Target, a STAS domain-containing protein from Streptomyces: MSSVSGSDDRPSDPTRSHAAGLPYLSQHEQEGAWVVAVHGAFDSNSTPSLSAALEAGAASFSKVVVDAAGLTIADSTVLNVLLTFNRTAAARLYVARPAPPLRRVLELTGADTVLDIRPTVEDALAP

Starting binder, a 92-residue minibinder: SEEIEELKNLFKKASDGEVTVYIYVKGGNLKLKVEEESEEVKELVELFKKRAKKAEKKLKDDDFELSAKYKVKDGKLQIVDISLKRRKEKSQ

Backbone model:
Amino acid sequence: MSSVSGSDDRPSDPTRSHAAGLPYLSQHEQEGAWVVAVHGAFDSNSTPSLSAALEAGAASFSKVVVDAAGLTIADSTVLNVLLTFNRTAAARLYVARPAPPLRRVLELTGADTVLDIRPTVEDALAP
Amino acid sequence: SEEIEELKNLFKKASDGEVTVYIYVKGGNLKLKVEEESEEVKELVELFKKRAKKAEKKLKDDDFELSAKYKVKDGKLQIVDISLKRRKEKSQ
Repeated sequence: MSSVSGSDDRPSDPTRSHAAGLPYLSQHEQEGAWVVAVHGAFDSNSTPSLSAALEAGAASFSKVVVDAAGLTIADSTVLNVLLTFNRTAAARLYVARPAPPLRRVLELTGADTVLDIRPTVEDALAP
Repeated sequence: SEEIEELKNLFKKASDGEVTVYIYVKGGNLKLKVEEESEEVKELVELFKKRAKKAEKKLKDDDFELSAKYKVKDGKLQIVDISLKRRKEKSQ
């Protein structure tokens, strides 16, 4: 007597989150500033969430810090979001901890002369 | 740094205007192409060459094309657009 159960071995795991390699960000207040930490490869599909986080910070804080240590550049869309925010927002923008690939692009384009780049989040938070 | 101070001084002297700079990196070599060459643009290009030489060892195996559109208004530099194309595929 044998029976074959054609059911799935197990249910799909519903805990697929940002750990699945999708870009994500977190945001919080720190020392009177809004800190947005970015992770992964942001592109035109994901940069609207970055814009929203920056604008949310500018609504309540005079300083916004993007912690870029986890940011991987997929295209130039992230830079254009940062440049537009830096040009148009009332809050001061700091970009902390750019990884070498981003730092290289900033240096080649001169964007590091327009954006306020800091080696650490603590330095960006300092008065 | 002294380089940022040089850029600020350059832009304070620059006439209002707009320029596109193309930046090619191939095999660790940097090439710049500029669509217009006024005196302000020449100085900007030389400064970018200087910065690129400092970054040269970081470029060794990257192949990419950048373009950046710059605008100077009232002595202030704006970077109005950056386009990056990264192609690492070299299969033939």

The site is mostly helical. One target stretch runs from Asp75 to Arg87, and another from Pro101 to Val114, mixing nonpolar side chains with charged ones. All structures and binding changes here come from a computational model, and none is measured. Replaced residues are always the binder's, and the partners they touch are the target's.

The first variant is R51N+K58E+S83T+L84S. Arg51 pairs with target Asp112 and hydrogen-bonds to the Glu107 backbone, Lys58 lies against Arg104, Ser83 grazes Ser76, and Leu84 rests on Asp75 and Ser76. If we introduce these replacements, the prediction is much looser binding. No reliable pose emerges, though losing both a salt bridge and a nonpolar contact is a plausible cause.

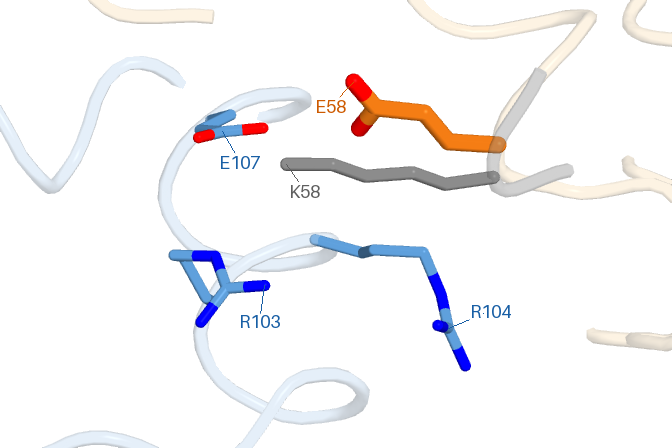
K58E near target Arg103, Arg104 and Glu107, with the old side chain gray, the new one orange and target residues blue. In every panel, a dashed line is a polar contact in that particular model; the text follows the consensus of the predictions, so the two can differ.

In I4N+D81V, Ile4 of the first helix starts against target Thr113, and Asp81 of the fourth strand hydrogen-bonds to Asn80. Should the binder carry this pair, its predicted affinity rises. Asn4 keeps Thr113 and adds a hydrogen bond to the Asp112 backbone. Val81 packs against Ser76 and Leu79 and takes over the backbone hydrogen bonds to Ser76 and Asn80 from binder Ile82. A branched, nonpolar residue probably suits this strand, although either replacement could be responsible. This becomes the current lead.

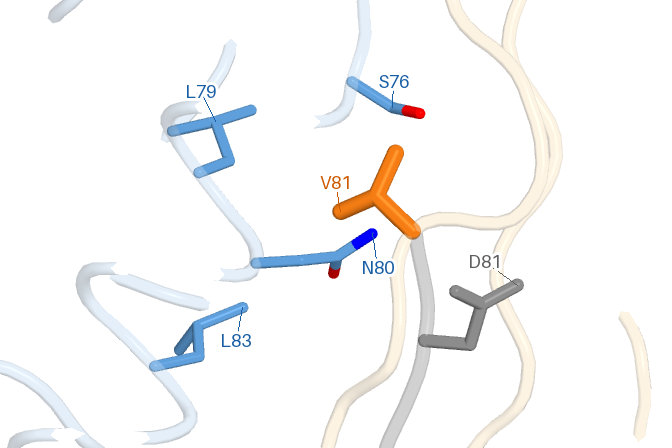
D81V with target Ser76, Leu79, Asn80 and Leu83.

N4I+F64E+V81H+S83I alters both of those positions, along with Phe64, which covers target Leu108, and Ser83, at the edge of Ser76. Predicted binding outlook: strongly negative. Ile4 retains only the Thr113 contact, Glu64 trades Leu108 for a salt bridge to Arg104, His81 merely brushes Asn80, and Ile83 stays marginal. The new charge pair apparently cannot repay the lost packing and hydrogen bonds.

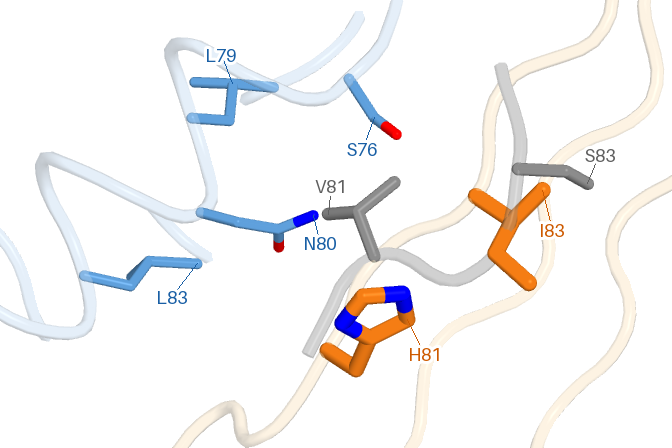
V81H and S83I with target Ser76, Leu79, Asn80 and Leu83.

Next is N4V+F64Y+A68I+R86N. Asn4 touches target Asp112 and Thr113, Phe64 sits on Leu108, Ala68 has no steady partner, and Arg86 skims Ile73 and Pro101. With these replacements, the model expects tighter binding. Tyr64 spans Val105 and Leu108, and Ile68 reaches Thr109. Val4 keeps only Thr113, Asn86 leaves the interface, and binder Arg51 loses its bond to the Glu107 backbone. Broader nonpolar coverage seems to outweigh those losses, and all four replacements enter the current lead.

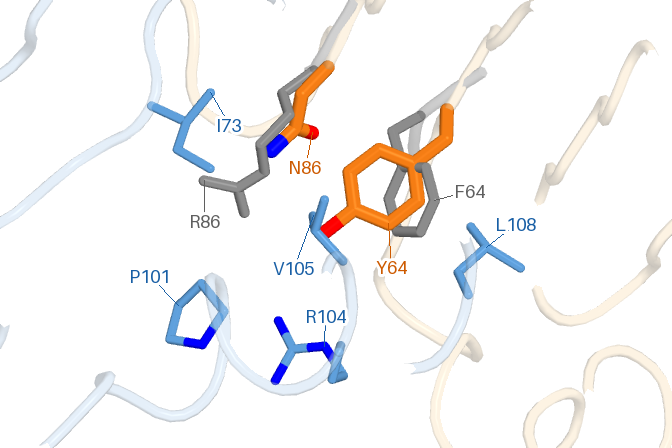
F64Y and R86N with target Ile73, Pro101, Arg104, Val105 and Leu108.

L7V+I23T+Y64W+L84V changes four packing residues: Leu7 on target Thr113, Ile23 on Leu108, Tyr64 on Val105 and Leu108, and Leu84 on Ile73 and Ser76. Should the binder carry them, its computed affinity falls sharply. The model finds no dependable pose. Shrinking three side chains while enlarging a ring may spoil the fit.

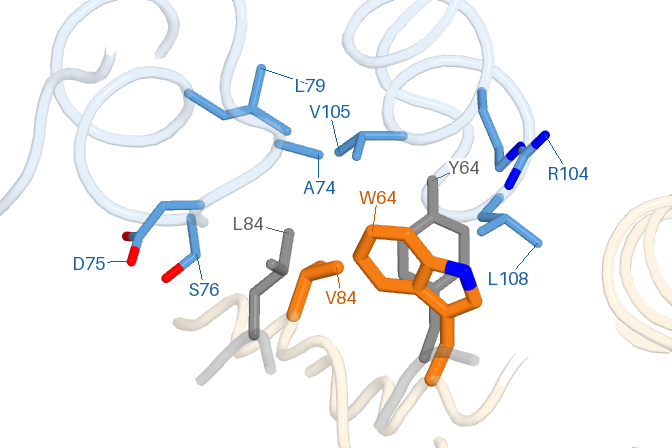
L84V and Y64W with target Asp75, Ser76, Leu79, Arg104, Val105 and Leu108.

In Y70L+Q78W+I79W+V80T, Tyr70 starts out packed against target Thr109 and hydrogen-bonded to its backbone. Gln78 meets Arg87, Ile79 nestles among Leu83, Gly110 and Val114, and Val80 grazes Asn80. Modelled binding outlook: strongly negative. The binder adopts a different pose, with Trp78 on Thr77, Trp79 on Asp75, Ser76, Leu79 and Val105, Thr80 on Ile73, and Leu70 unpartnered. Leucine cannot supply the hydrogen bond, and the tryptophans may be too bulky for the original arrangement.

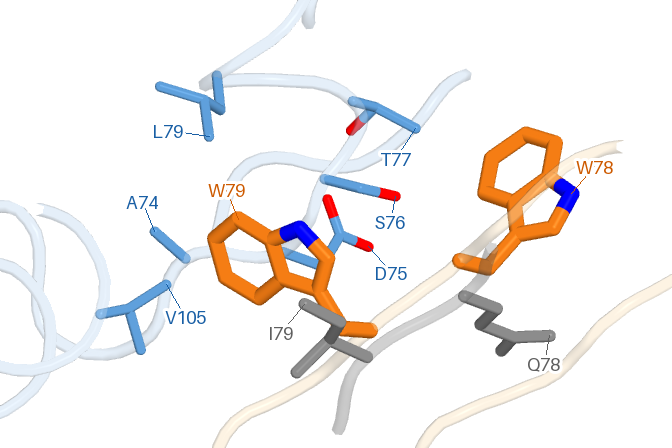
I79W and Q78W near target Asp75, Ser76, Thr77, Leu79 and Val105, with the old binder laid onto the new pose.

I23L+L84F keeps two residues nonpolar: Ile23, on target Leu108, and Leu84, on Ile73 and Ser76. If we make this change, we see looser predicted binding. Leu23 still meets Leu108, and Phe84 adds Asp75 and Val105 to the old partners, so the contacts do not explain the decline.

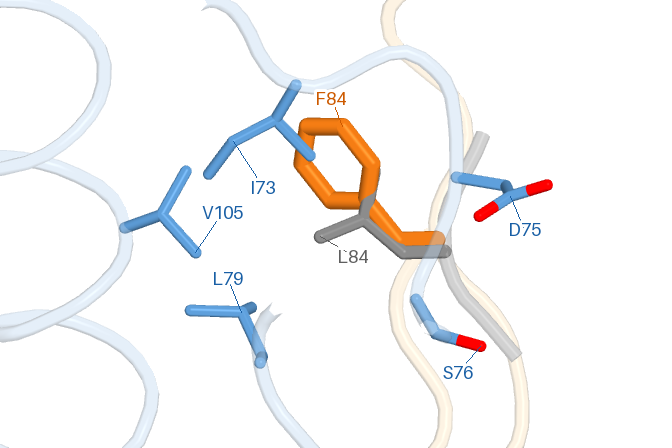
L84F with target Ile73, Asp75, Ser76, Leu79 and Val105.

The next variant is V25S+D62G+Y64H+K90Y. Val25 is at the fringe of target Leu108, Asp62 pairs with Arg104, Tyr64 covers Val105 and Leu108, and Lys90 has no regular partner. Should the binder carry this set, its expected affinity drops steeply. None of the new residues holds a steady contact. Removing the salt bridge and the adjacent aromatic packing together likely loosens the grip on this target helix.

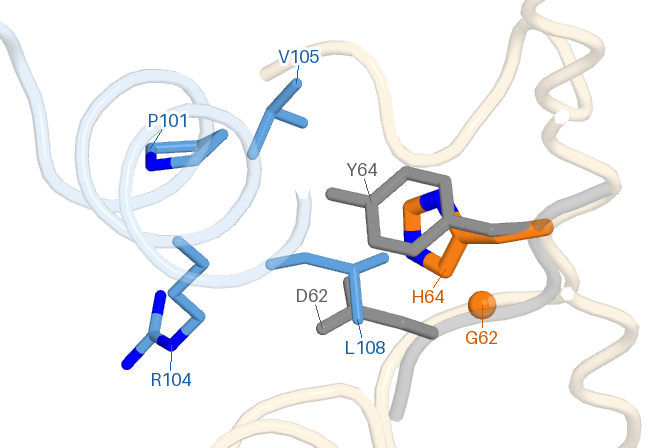
Y64H and D62G with target Pro101, Arg104, Val105 and Leu108.

K8R+R51P replaces Lys8, which just reaches target Thr113, and Arg51, which pairs with Asp112 and leans on Thr113. Predicted binding outlook: strongly negative. No pose is trustworthy. Proline is the likelier culprit, since it removes the charge and tends to break helices, here the binder's second.

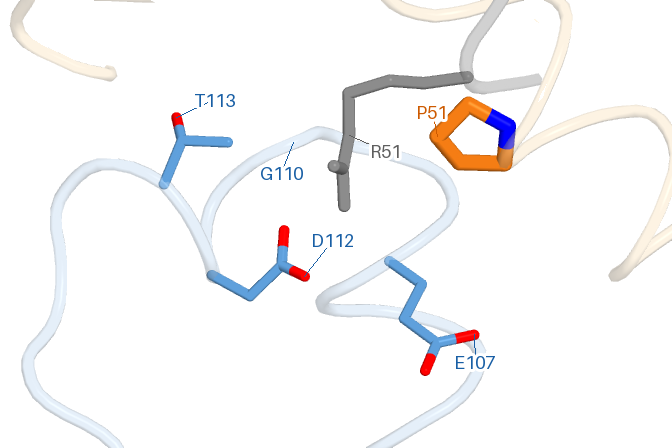
R51P near target Glu107, Gly110, Asp112 and Thr113, with the variant laid onto the earlier design's pose.

K8R+A55L+K58E+I82L involves Lys8 again, plus Ala55, which has no steady contact, Lys58, now paired with target Glu107, and Ile82, which skims Ser76. If we introduce it, the model predicts tighter binding. Arg8 hydrogen-bonds to the Thr113 backbone, Leu55 packs onto Glu107 and Leu108, and Leu82 remains peripheral. Glu58 gains a salt bridge to Arg103 and a backbone hydrogen bond with Arg104, despite the like charge of Glu107 nearby. Extra packing and polar bonds plausibly share the credit. K8R and K58E each appeared in a much weaker variant, so their company evidently matters. The set joins the current lead.

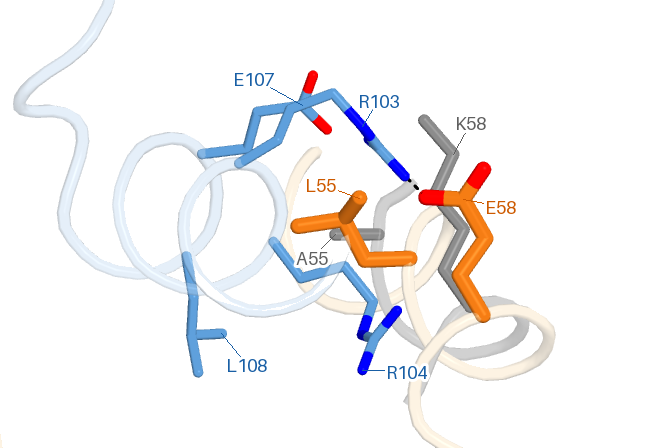
K58E and A55L with target Arg103, Arg104, Glu107 and Leu108.

In L55N+L84I+E89Q+Q92E, Leu55 begins on target Glu107 and Leu108, Leu84 begins on Ile73, Asp75 and Ser76, and the two tail residues lack steady contacts. Should the binder carry these, its modelled affinity falls a long way. Asn55 only brushes Glu107, Ile84 keeps just Ser76, the tail stays free, and binder Leu59 slips off Arg104. Lost nonpolar packing is the probable reason.

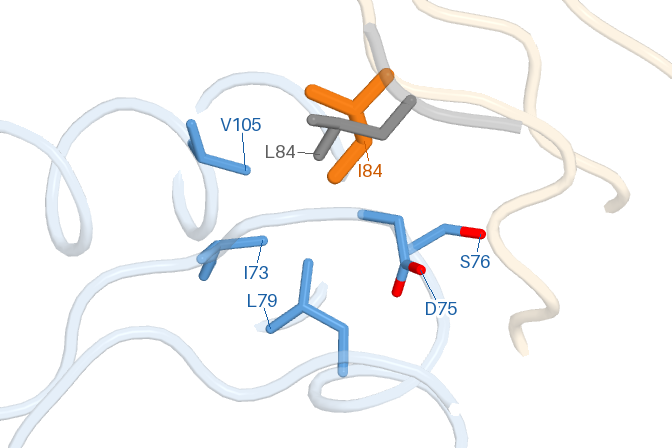
L84I with target Ile73, Asp75, Ser76, Leu79 and Val105.

R8K+D62E+I79L+L84K alters the Arg8 bond to target Thr113, the Asp62 bridge to Arg104, the Ile79 packing on Leu83, Gly110 and Val114, and the Leu84 patch. Computed binding outlook: negative. Glu62 preserves the bridge, but Lys8 merely rests on Thr113, Leu79 shifts to Leu83 and Ala111, and Lys84 hardly reaches Ser76 and Val105. Binder Val81 also loses its backbone bond to Ser76, suggesting a less well seated fourth strand.

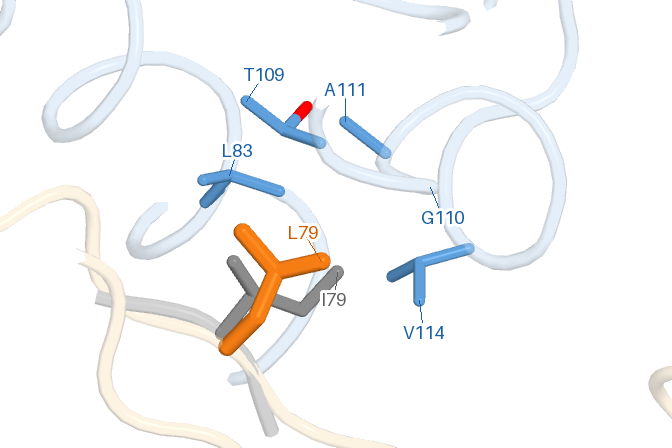
I79L with target Leu83, Thr109, Gly110, Ala111 and Val114.

G17H+L32F changes residues in the first and second strands, neither in steady contact with the target. If we introduce the pair, predicted binding tightens. The new side chains also stay clear, while binder Arg8 and Phe11 lose contacts with Thr113 and Arg51 loses its regained bond to the Glu107 backbone. The contacts do not account for the gain, which might arise within the binder's own fold. Both replacements pass into the current lead.

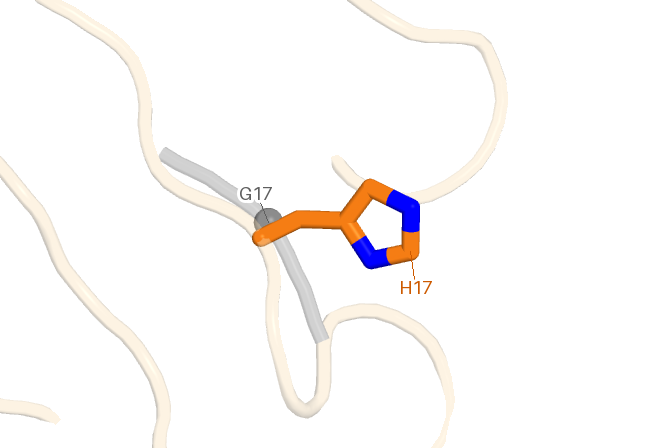
G17H, with no target residue close enough to draw.

Next comes F48H+E58D+L59N+K90L. Phe48 lies over target Gly110, Glu58 pairs with Arg103, Leu59 lies along Arg104, and Lys90 is unpartnered. Should the binder carry these replacements, its predicted affinity plunges. His48 only skims the stretch from Glu107 to Gly110, Asn59 still touches Arg104, and Asp58 and Leu90 hold nothing steadily. Aspartate is probably too short for the bridge, and histidine a poorer cover for the glycine.

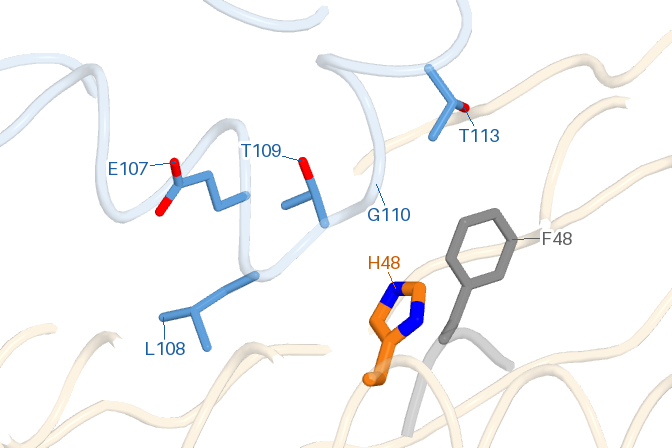
F48H with target Glu107, Leu108, Thr109, Gly110 and Thr113.

In D62E+I68A+Q78E+V81D, Asp62 starts paired with target Arg104, Ile68 on Thr109, and Gln78 on Arg87. Val81 has its backbone bonds and packs on Ser76, Leu79 and Thr109. Expected binding outlook: negative. Both glutamates keep the old partners, but Ala68 loses Thr109 and Asp81 scarcely meets Asn80. These two reversions to the starting residues support the idea that branched, nonpolar side chains suit both positions.

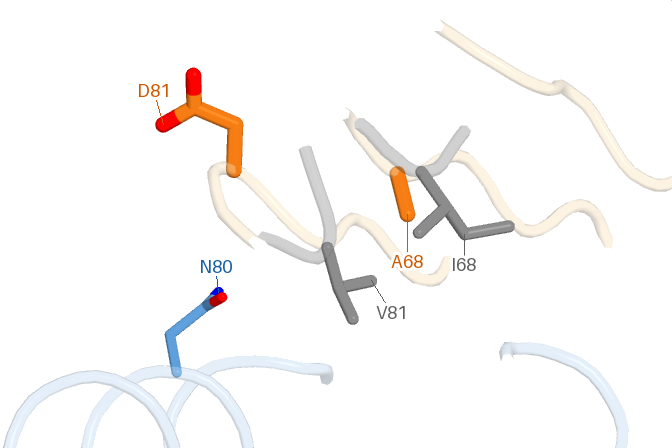
V81D and I68A with target Asn80, the old binder laid onto the new pose.

L55Q+L59E+L77I+V80A replaces Leu55 on target Glu107 and Leu108, Leu59 on Arg104, Leu77 on Val114, and Val80 at the edge of Asn80. If we introduce it, the model gives far looser binding. Gln55 keeps only Glu107, Glu59 loses Arg104, and Ile77 and Ala80 make only glancing contacts. Binder Asp61 picks up Arg104, but the Glu58 and Asp62 salt bridges disappear. The leucines may help position those charges as well as providing packing.

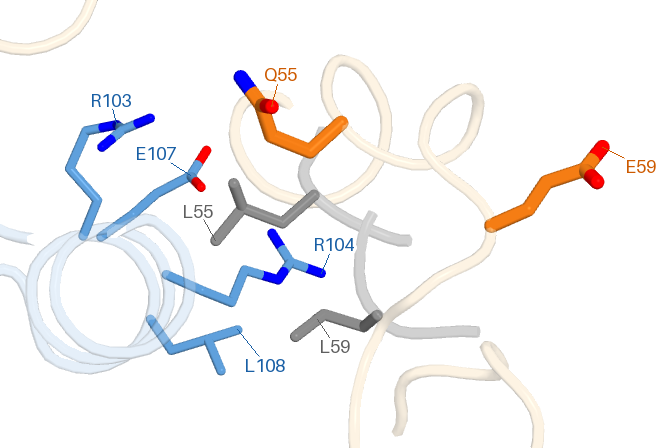
L55Q and L59E with target Arg103, Arg104, Glu107 and Leu108.

The best design is I4V+K8R+G17H+L32F+A55L+K58E+F64Y+A68I+D81V+I82L+R86N relative to the start. It is predicted to bind far better, with a confidently modelled interface.

Its sequence: SEEVEELRNLFKKASDHEVTVYIYVKGGNLKFKVEEESEEVKELVELFKKRAKKLEKELKDDDYELSIKYKVKDGKLQIVVLSLKNRKEKSQ

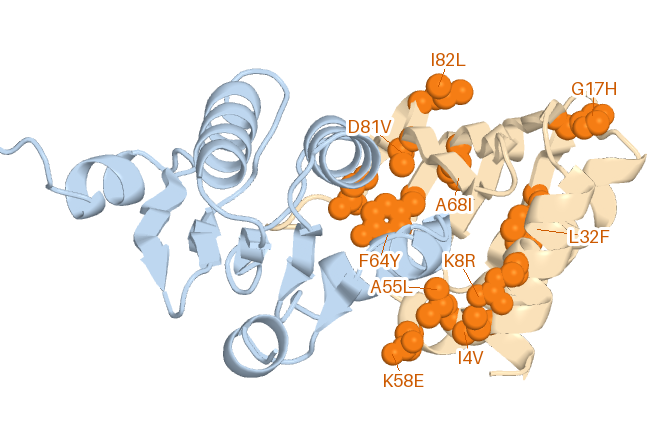
The whole final complex, with the target pale blue, the binder pale orange and side chains that differ from the start as orange spheres.

For this target, the predictions favor broad nonpolar coverage from Val105 to Gly110. Binder Ile23, Leu55 and Leu66 surround target Leu108, Tyr64 covers Val105, and Phe48 lies over Gly110. Ile68 and Tyr70 meet Thr109, with the tyrosine also bonding to its backbone. Along the fourth strand they favor aliphatic residues: Leu77 and Ile79 toward target Val114 and Leu83, Leu84 on Ser76, and Val81 on Leu79, with backbone bonds to Ser76 and Asn80. Binder Leu7 on Thr113, Leu59 on Arg104 and Gln78 on Arg87 complete the packing.

The favored charges are arginine at binder position 51 for target Asp112, glutamate at 58 for Arg103, and an acid at 62 for Arg104. Because replacements always came in groups, individual preferences remain inferences. The predictions argue against losing Arg51, putting polar residues at 48, 55, 59 or 81, placing an acid, histidine or tryptophan at 64, crowding 78 and 79 with tryptophans, or replacing Leu84.